Researcher: The target is the plastid-encoded RNA polymerase subunit alpha from Chloropicon, possibly just one domain of it: MTQKYHIDCLVDQLLSPTRRYTRFGLGPIQEGQGLTIANNLRRALLDGVPGWGITSASLQGAKHEFMVLEGVRESVLEILLNLREVVLTNEFEVETKTLLGFLNKQGPCLVYAKDLVLPKGLTVVDPNQVIASISSDGQLAGEFRIEYGTKFNPKSFSSKTTPFLAIGGSFFPIKRVNYTIQKELNPITGEDNEYIFLELLTDNSIHPRRAILSAVDYLFDLFNPLKGYLV

The starting design is an 82-residue minibinder: SEAYGRQMVRDLQAGNRAALMTKLAAVYEASPRGDGPDAVRILRVLLRGLSDDEFREFMELADGHLDDEQMRVLRRLAAESH

Predicted starting complex, target first:
Amino acid sequence: MTQKYHIDCLVDQLLSPTRRYTRFGLGPIQEGQGLTIANNLRRALLDGVPGWGITSASLQGAKHEFMVLEGVRESVLEILLNLREVVLTNEFEVETKTLLGFLNKQGPCLVYAKDLVLPKGLTVVDPNQVIASISSDGQLAGEFRIEYGTKFNPKSFSSKTTPFLAIGGSFFPIKRVNYTIQKELNPITGEDNEYIFLELLTDNSIHPRRAILSAVDYLFDLFNPLKGYLV
Amino acid sequence: SEAYGRQMVRDLQAGNRAALMTKLAAVYEASPRGDGPDAVRILRVLLRGLSDDEFREFMELADGHLDDEQMRVLRRLAAESH
């Protein structure tokens, strides 16, 4: 018989545009099962919830990451790292897992994350994040690859004008997960129940309840094939 | 304007996808459905200026960035020349 869980959002705070704290209560859980559920859920949230990330970029005039483009204050490497820090979210389900975005700005100006031309369904979480600073007569133009996943493998690409430079890294929307377990007497059965209090710190790219659902799906996908082999 | 559409053709022919796609974004920012008179004029000049290979490349790029309603309107315009 499947145990019925209830999940409540107890706290939901936006600490900064890219830092969201939520606290959930999950229960009632059969005594002795709380630690098992909480620990597996924590691991699945940290390792199993994918995100969107800018994984490489081709910038006009940039043959490699160690150069500085005329009229642009930041080095190419610094621009790539600023692009890496951009947090992306989808407004609706996006079926393609590798996408292209574009940038073309003429100075004098600051270039912000909101200036990126993104594929349909994707938006930036913090539109005011600075990418670069362009002086008079400077230009920053290029295209960038966007991927969905947990780990991204950079790929070398021949382009019509300049190479795609790898940004690398791992993009995980869930930054921290903590839990506590409380034991409470079930007033109907007289047996001890457990409640999990789950705290998430996210980059605000995924709704916290969706993140929990994604973690549950991750765990299900890990265990379900094993059941088939064990009969 | 017609000059804007011709510049978009040149951008695609030069392989400058960043310039092309940022101009396309600006067209749809000014006309979200893509059916305002200035947007239609720009897009017609663009579409008429493309070879069949360039047209396929442009439509693939546009499909990645425009929503279904915008693409429906764009495909209707494209039928005039392709």

Where do they meet?

Modeller: On a patch of target strands and loops. Binder helix 2 lies against the target's Phe102, Leu103, Asn104, Val117 and Gly142, while helices 4 and 5 reach the loop carrying target Lys120. All the structures and outcomes here are model predictions, untested by experiment. Each variant makes replacements in the best binder so far, called the reference.

Researcher: Binder Gly15 has no steady target contact. His65 hydrogen-bonds to the backbone of target Leu100 and Leu118, and rests against Phe102, Val117, Leu118 and Pro119. Is G15D with H65D predicted to be a help, a hindrance, or neither?

Modeller: A large hindrance, with no reliable bound pose. A carboxylate may be poorly suited to His65's largely nonpolar surroundings, though G15D could share the blame.

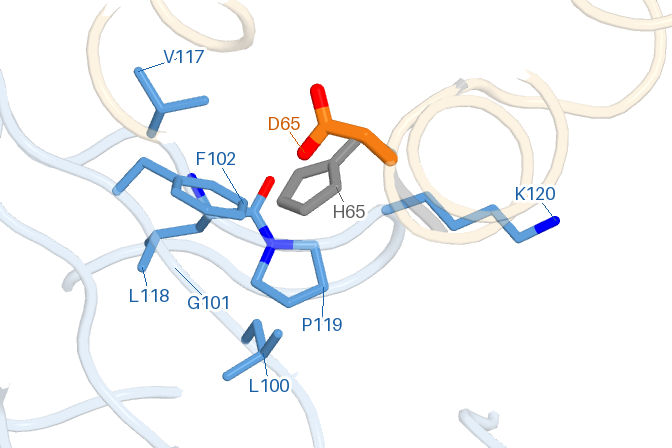
H65D overlaid on the reference pose near target Leu100, Phe102 and Leu118, with the old side chain gray, the new one orange and target residues blue. Each close-up shows one of several predicted models, with close polar atoms joined by dashes; a bond that most other predictions lack is treated as absent in the text.

Researcher: Binder Ala25 touches target Val117, while Glu57 has no stable contact. Would A25L with E57Q be expected to raise or lower binding?

Modeller: Lower it, most likely, and by a lot. No convincing complex emerges. Leucine may need more room than target Val117 leaves, but its effect isn't isolated.

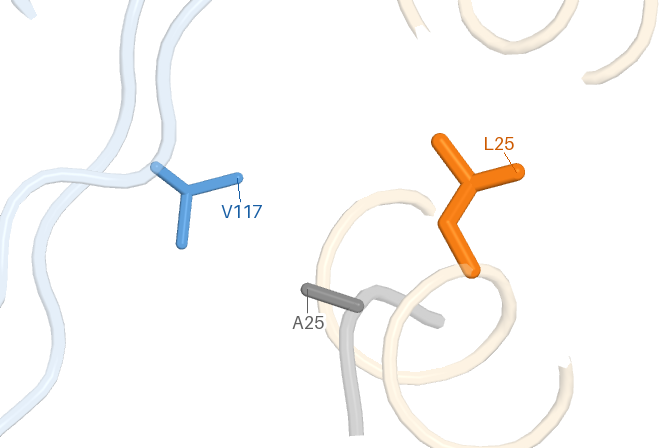
A25L overlaid on the reference pose, beside target Val117.

Researcher: Binder Ala19 grazes target Asn104, and binder Leu66 grazes target Lys120. Does A19G with L66I improve predicted binding, or is it a liability?

Modeller: Neither; it's about neutral, so the reference stays. Both contacts remain marginal. Binder Asp63 loses its salt bridge to target Lys120, and binder His65 its hydrogen bond to target Leu118, suggesting that neither link is essential here.

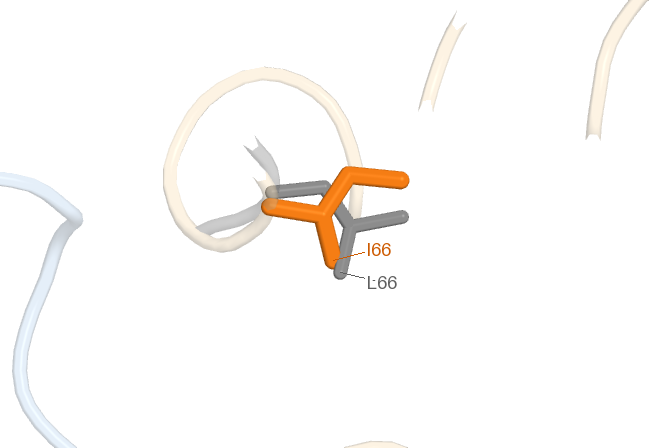
L66I, with no target residue near enough to draw.

Researcher: Binder Ala18 sits against target Gly142. Does A18P, with E57L at the noncontacting position, make a weaker binder in the model?

Modeller: No, predicted binding is essentially unchanged, and the pair isn't kept. Pro18 touches target Ala141 as well as Gly142, while Leu57 stays out of contact. Proline is probably tolerated because it sits near the start of its helix.

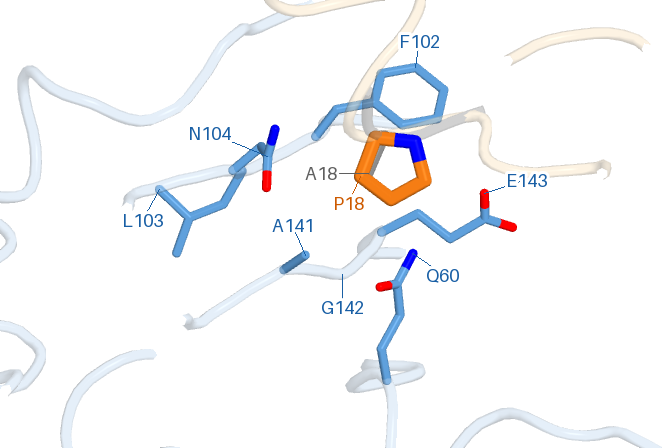
A18P among target residues including Phe102, Ala141 and Gly142.

Researcher: Binder Thr22 lies against target Leu103, Asn104 and Val117, and binder His65 bonds to the target backbone. Would T22S with H65Y make the binder better?

Modeller: Probably not; the prediction looks about unchanged, and neither is carried forward. Ser22 only brushes target Asn104 and Val117, and Tyr65 meets Val117 without the hydrogen bonds. The contacts don't explain why these losses cost so little.

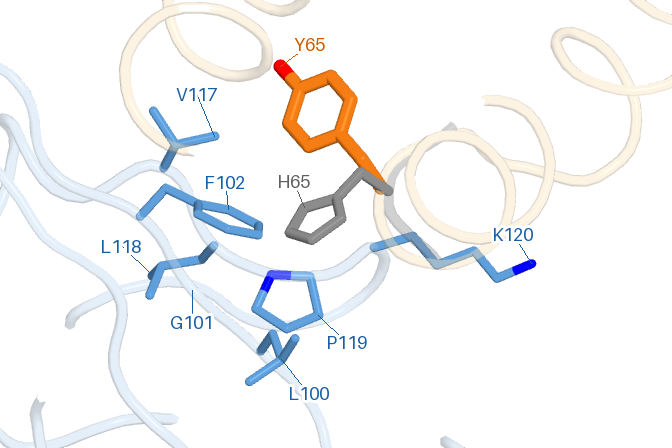
H65Y with target Leu100 to Phe102 and Val117 to Lys120.

Researcher: Take that same Thr22, and Leu66 at the edge of target Lys120. Will T22W with L66E let the modelled binder engage more strongly?

Modeller: No, much less strongly in the prediction, which finds no dependable pose. Tryptophan is plausibly too bulky for threonine's place against the strand, although the new charge at binder position 66 may also matter.

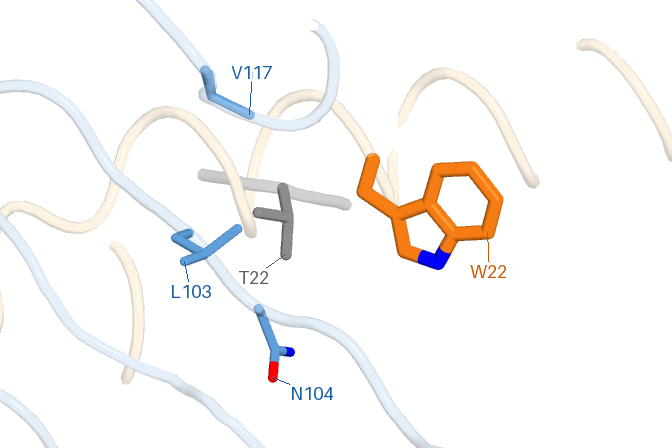
T22W overlaid on the reference pose, with target Leu103, Asn104 and Val117.

Researcher: Binder Gly64 shares a backbone-to-backbone hydrogen bond with target Lys120. What's your verdict on G64D?

Modeller: A predicted help, and this variant becomes the reference. Asp64 keeps that bond and adds a salt bridge to target Lys97. The gain probably comes from pairing with a positive charge for which glycine offers no partner.

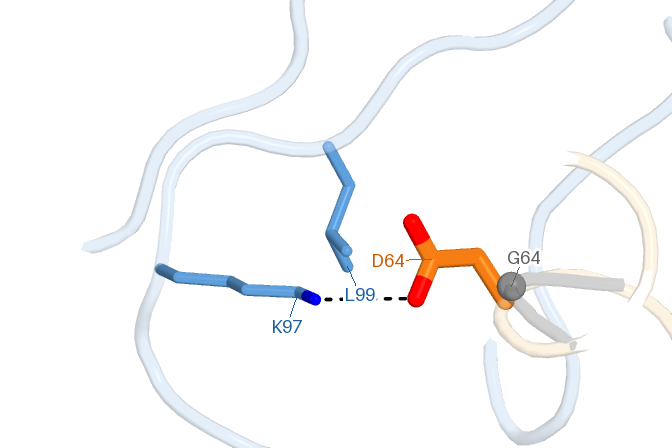
G64D beside target Lys97 and Leu99.

Researcher: Binder His65 bonds to the target backbone, and Asp68 forms a salt bridge with target Lys120. Should H65F with D68Q raise or lower binding?

Modeller: Lower it, the model suggests. Phe65 touches target Val117 and Leu118, but its ring cannot make histidine's hydrogen bonds, and Gln68 has no lasting contact. Either loss could account for the decline.

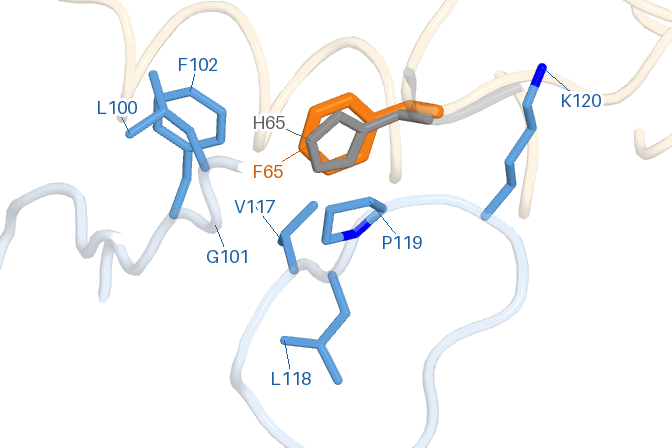
H65F near target Leu100, Phe102, Val117 and Leu118.

Researcher: Binder Asp64 pairs with target Lys97 and bonds to the backbone of Lys120, which binder Asp67 just brushes. Is D64E with D67Y an improvement or a liability?

Modeller: A serious predicted liability, leaving no trustworthy pose. The longer glutamate might misplace its charge, or tyrosine might disturb the binder's loop; this pair can't distinguish them.

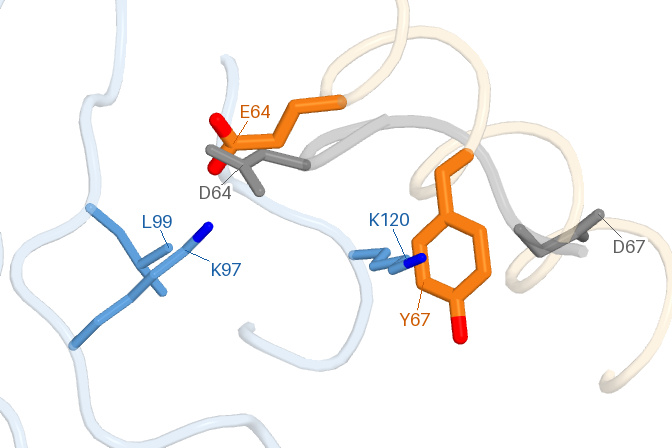
D64E and D67Y overlaid on the reference pose, with target Lys97, Leu99 and Lys120.

Researcher: Binder Ser31 has no steady contact, and Asp63 now holds target Lys120 only through a backbone hydrogen bond. Does S31D with D63E weaken the binder?

Modeller: No, it's predicted to be stronger, and both replacements join G64D in the reference. Asp31 stays off the interface and Glu63 keeps the same bond, so the contacts don't explain the gain. Extra negative charge might suit a site bearing lysines, but that is a guess.

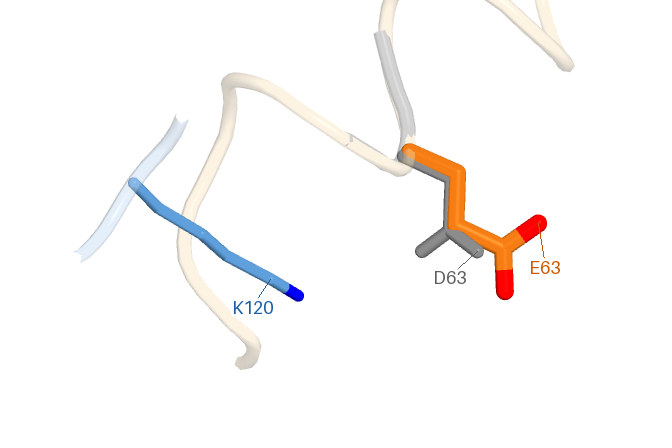
D63E beside target Lys120.

Researcher: Binder His65 still bonds to target Leu100 and Leu118. Would H65Y alone make this reference better?

Modeller: Probably not; it looks far worse in the model. Tyr65 touches target Val117 and Leu118 but gives up the hydrogen bonds and the packing against Phe102 and Pro119. That may be costly, yet H65Y is neutral alongside T22S in the starting design, so the penalty seems to depend on the surrounding sequence.

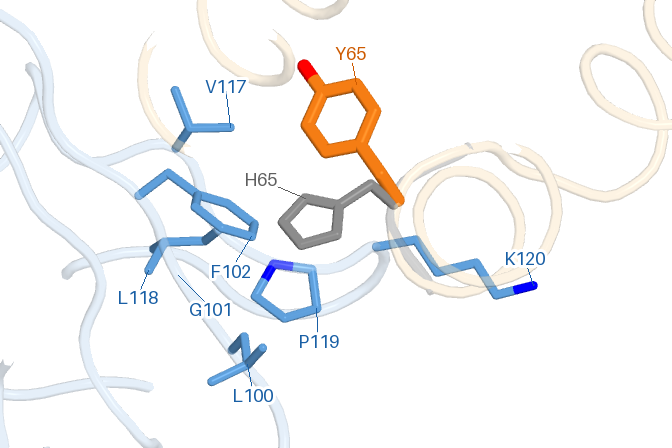
H65Y among target Leu100, Phe102, Val117, Leu118 and Pro119.

Researcher: Binder Thr22 still meets target Leu103, Asn104 and Val117. Will T22I give stronger engagement?

Modeller: No, computed binding is much weaker. Ile22 touches the same residues, and binder Ala18 even gains contact with target Phe102. The contacts offer no clear cause, though the larger side chain could shift how the helix sits.

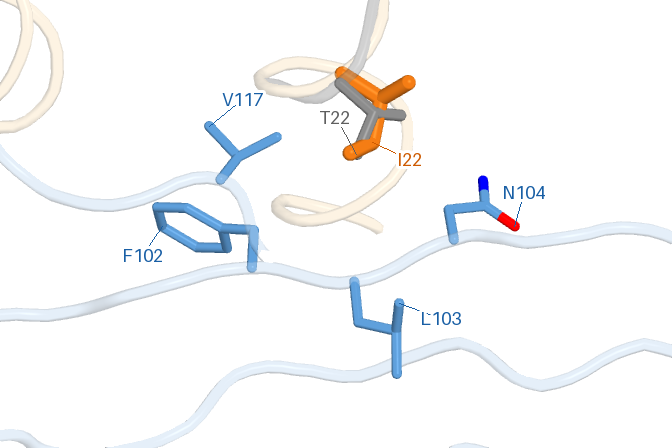
T22I with target Phe102, Leu103, Asn104 and Val117.

Researcher: Binder Met21 rests on target Phe102. Is M21I a help, a hindrance, or neither?

Modeller: A major hindrance, with no well-defined complex predicted. Methionine is flexible and unbranched, whereas isoleucine branches next to the backbone and may be unable to settle against the aromatic ring.

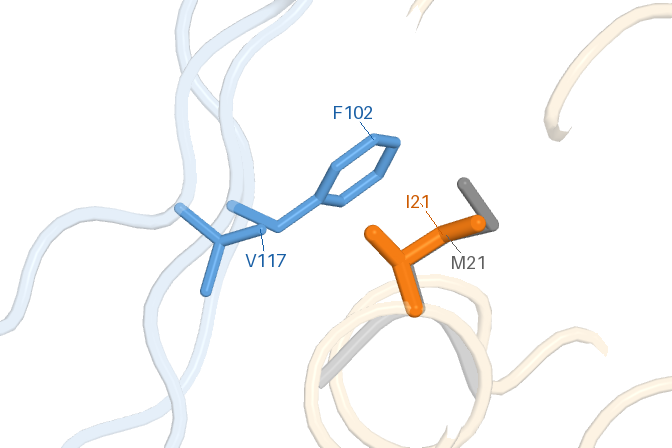
M21I beside target Phe102 and Val117.

Researcher: Binder Glu63 bonds through its backbone to target Lys120. Would you expect E63M to raise or lower binding?

Modeller: Lower it sharply, according to the model, which can't place the binder reliably. Methionine could make the same backbone bond, so that contact doesn't explain it. Losing a negative charge near the target's lysines might.

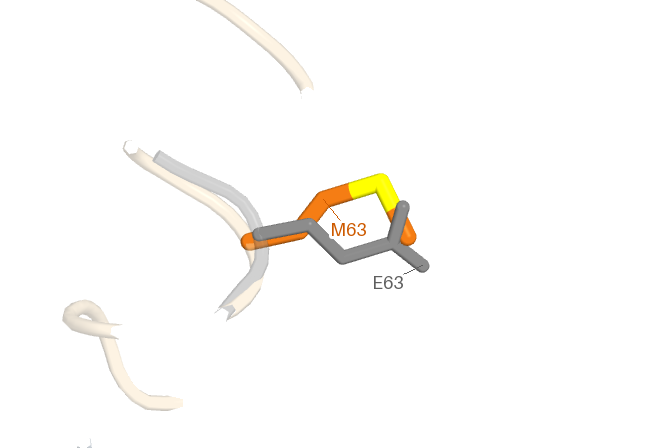
E63M, with no target residue within drawing range.

Researcher: Back to binder Met21, on target Phe102. Does M21V improve binding, or is it a liability?

Modeller: It's a large predicted liability, again without a credible pose. Valine and isoleucine both branch early and reach less far than methionine, suggesting that being hydrophobic isn't enough here.

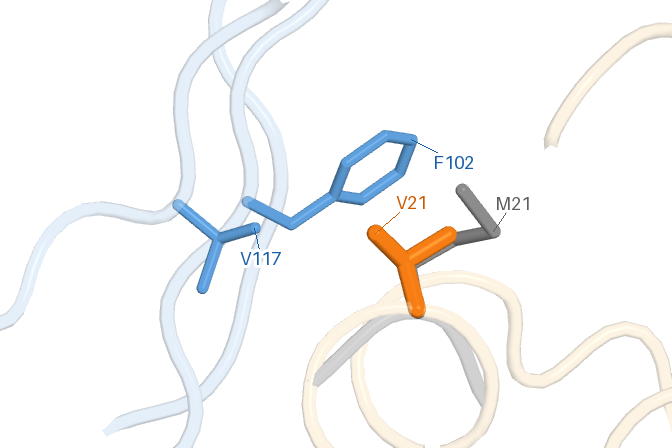
M21V beside target Phe102 and Val117.

Researcher: Binder Asn16 hydrogen-bonds to target Gln60. Binder Asp64 pairs with target Lys97, touches Leu99 and bonds to the Lys120 backbone. Does N16E with D64M make a weaker binder?

Modeller: Yes, far weaker in the prediction. Glu16 only skims target Gln60. Met64 keeps the backbone bond and lies against target Leu99, Leu100 and Pro119, but the salt bridge is gone. Binder Ala18 and Leu61 also gain contact with target Phe102. The added packing apparently can't compensate for the lost polar links.

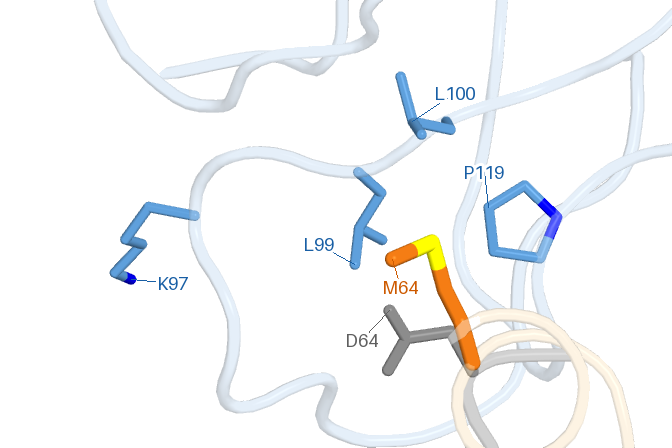
D64M with target Lys97, Leu99, Leu100 and Pro119.

Researcher: Binder Leu12, in helix 1, has no stable target contact, while Thr22 sits on target Leu103, Asn104 and Val117. Would L12M with T22V make the binder better?

Modeller: Probably, yes; the prediction improves and both enter the reference. Val22 keeps those contacts and adds target Phe102, while binder Arg17 now packs against its salt-bridge partner, target Glu143. Valine is close to threonine in shape but nonpolar, so it may fit where the larger isoleucine doesn't. Met12 stays off the interface, though it could contribute indirectly.

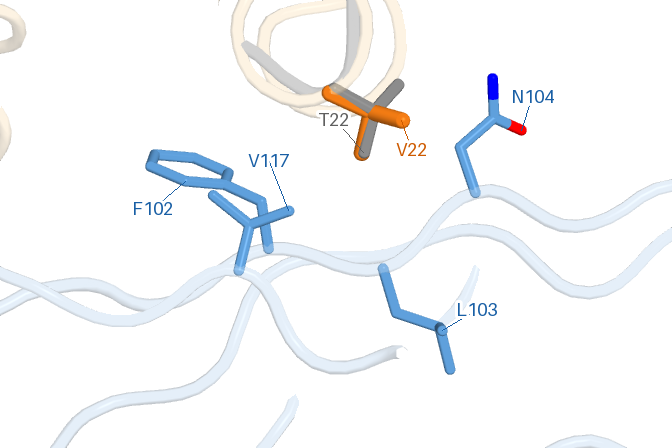
T22V with target Phe102, Leu103, Asn104 and Val117.

Researcher: Binder Glu63 and Leu66 now both make backbone hydrogen bonds to target Lys120. Will E63P with L66M let the binder engage more strongly?

Modeller: No, less strongly, as modelled. Pro63 loses steady contact, Met66 only grazes target Lys120, and binder Asp68 loses its salt bridge to that lysine. Proline may distort helix 4 and the following loop, but its effect can't be separated from L66M.

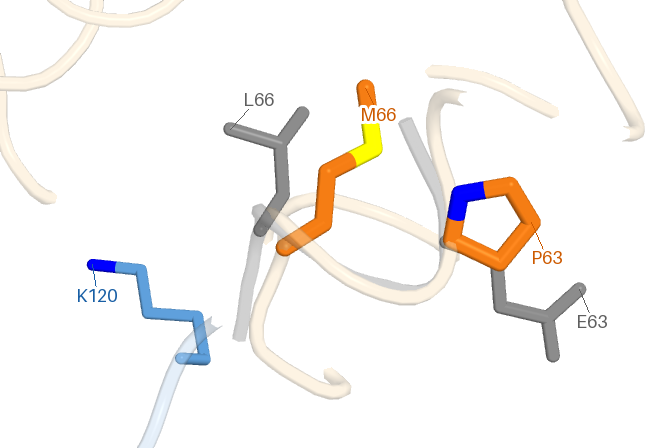
E63P and L66M near target Lys120.

Researcher: Which design comes out best overall?

Modeller: The one carrying L12M, T22V, S31D, D63E and G64D. It is predicted to bind far better than the start, with a confidently modelled interface: SEAYGRQMVRDMQAGNRAALMVKLAAVYEADPRGDGPDAVRILRVLLRGLSDDEFREFMELAEDHLDDEQMRVLRRLAAESH

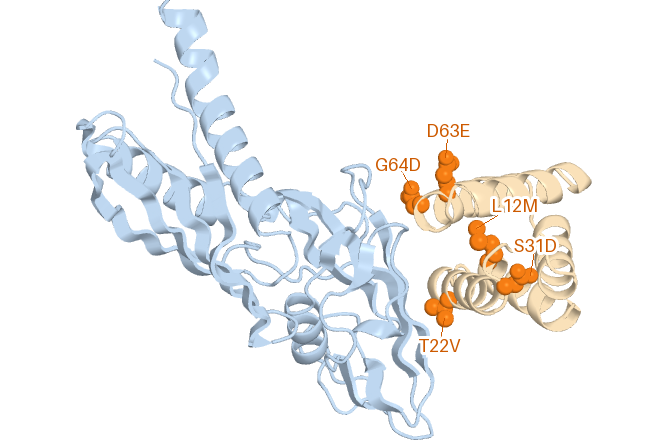
The final complex, with the target pale blue, the binder pale orange and side chains that differ from the start as orange spheres.

Researcher: So what does this target want from a binder?

Modeller: The predictions favor closely fitted side chains on binder helix 2, facing target Phe102 and Val117: flexible Met21, compact Val22 and probably small Ala25. They disfavor early branching at 21 and extra bulk at 22.

They also favor binder His65, which combines packing with hydrogen bonds to the target backbone, and acidic residues around it: Asp64 for target Lys97, Glu63, and probably Asp68 for target Lys120. Backbone bonds from binder positions 63, 64 and 66 hold that same Lys120. Binder Asn16 and Arg17 supply polar links to target Gln60 and Glu143, though neither is changed alone. Avoid trading these polar interactions for hydrophobic bulk, since more contact doesn't reliably mean better predicted binding.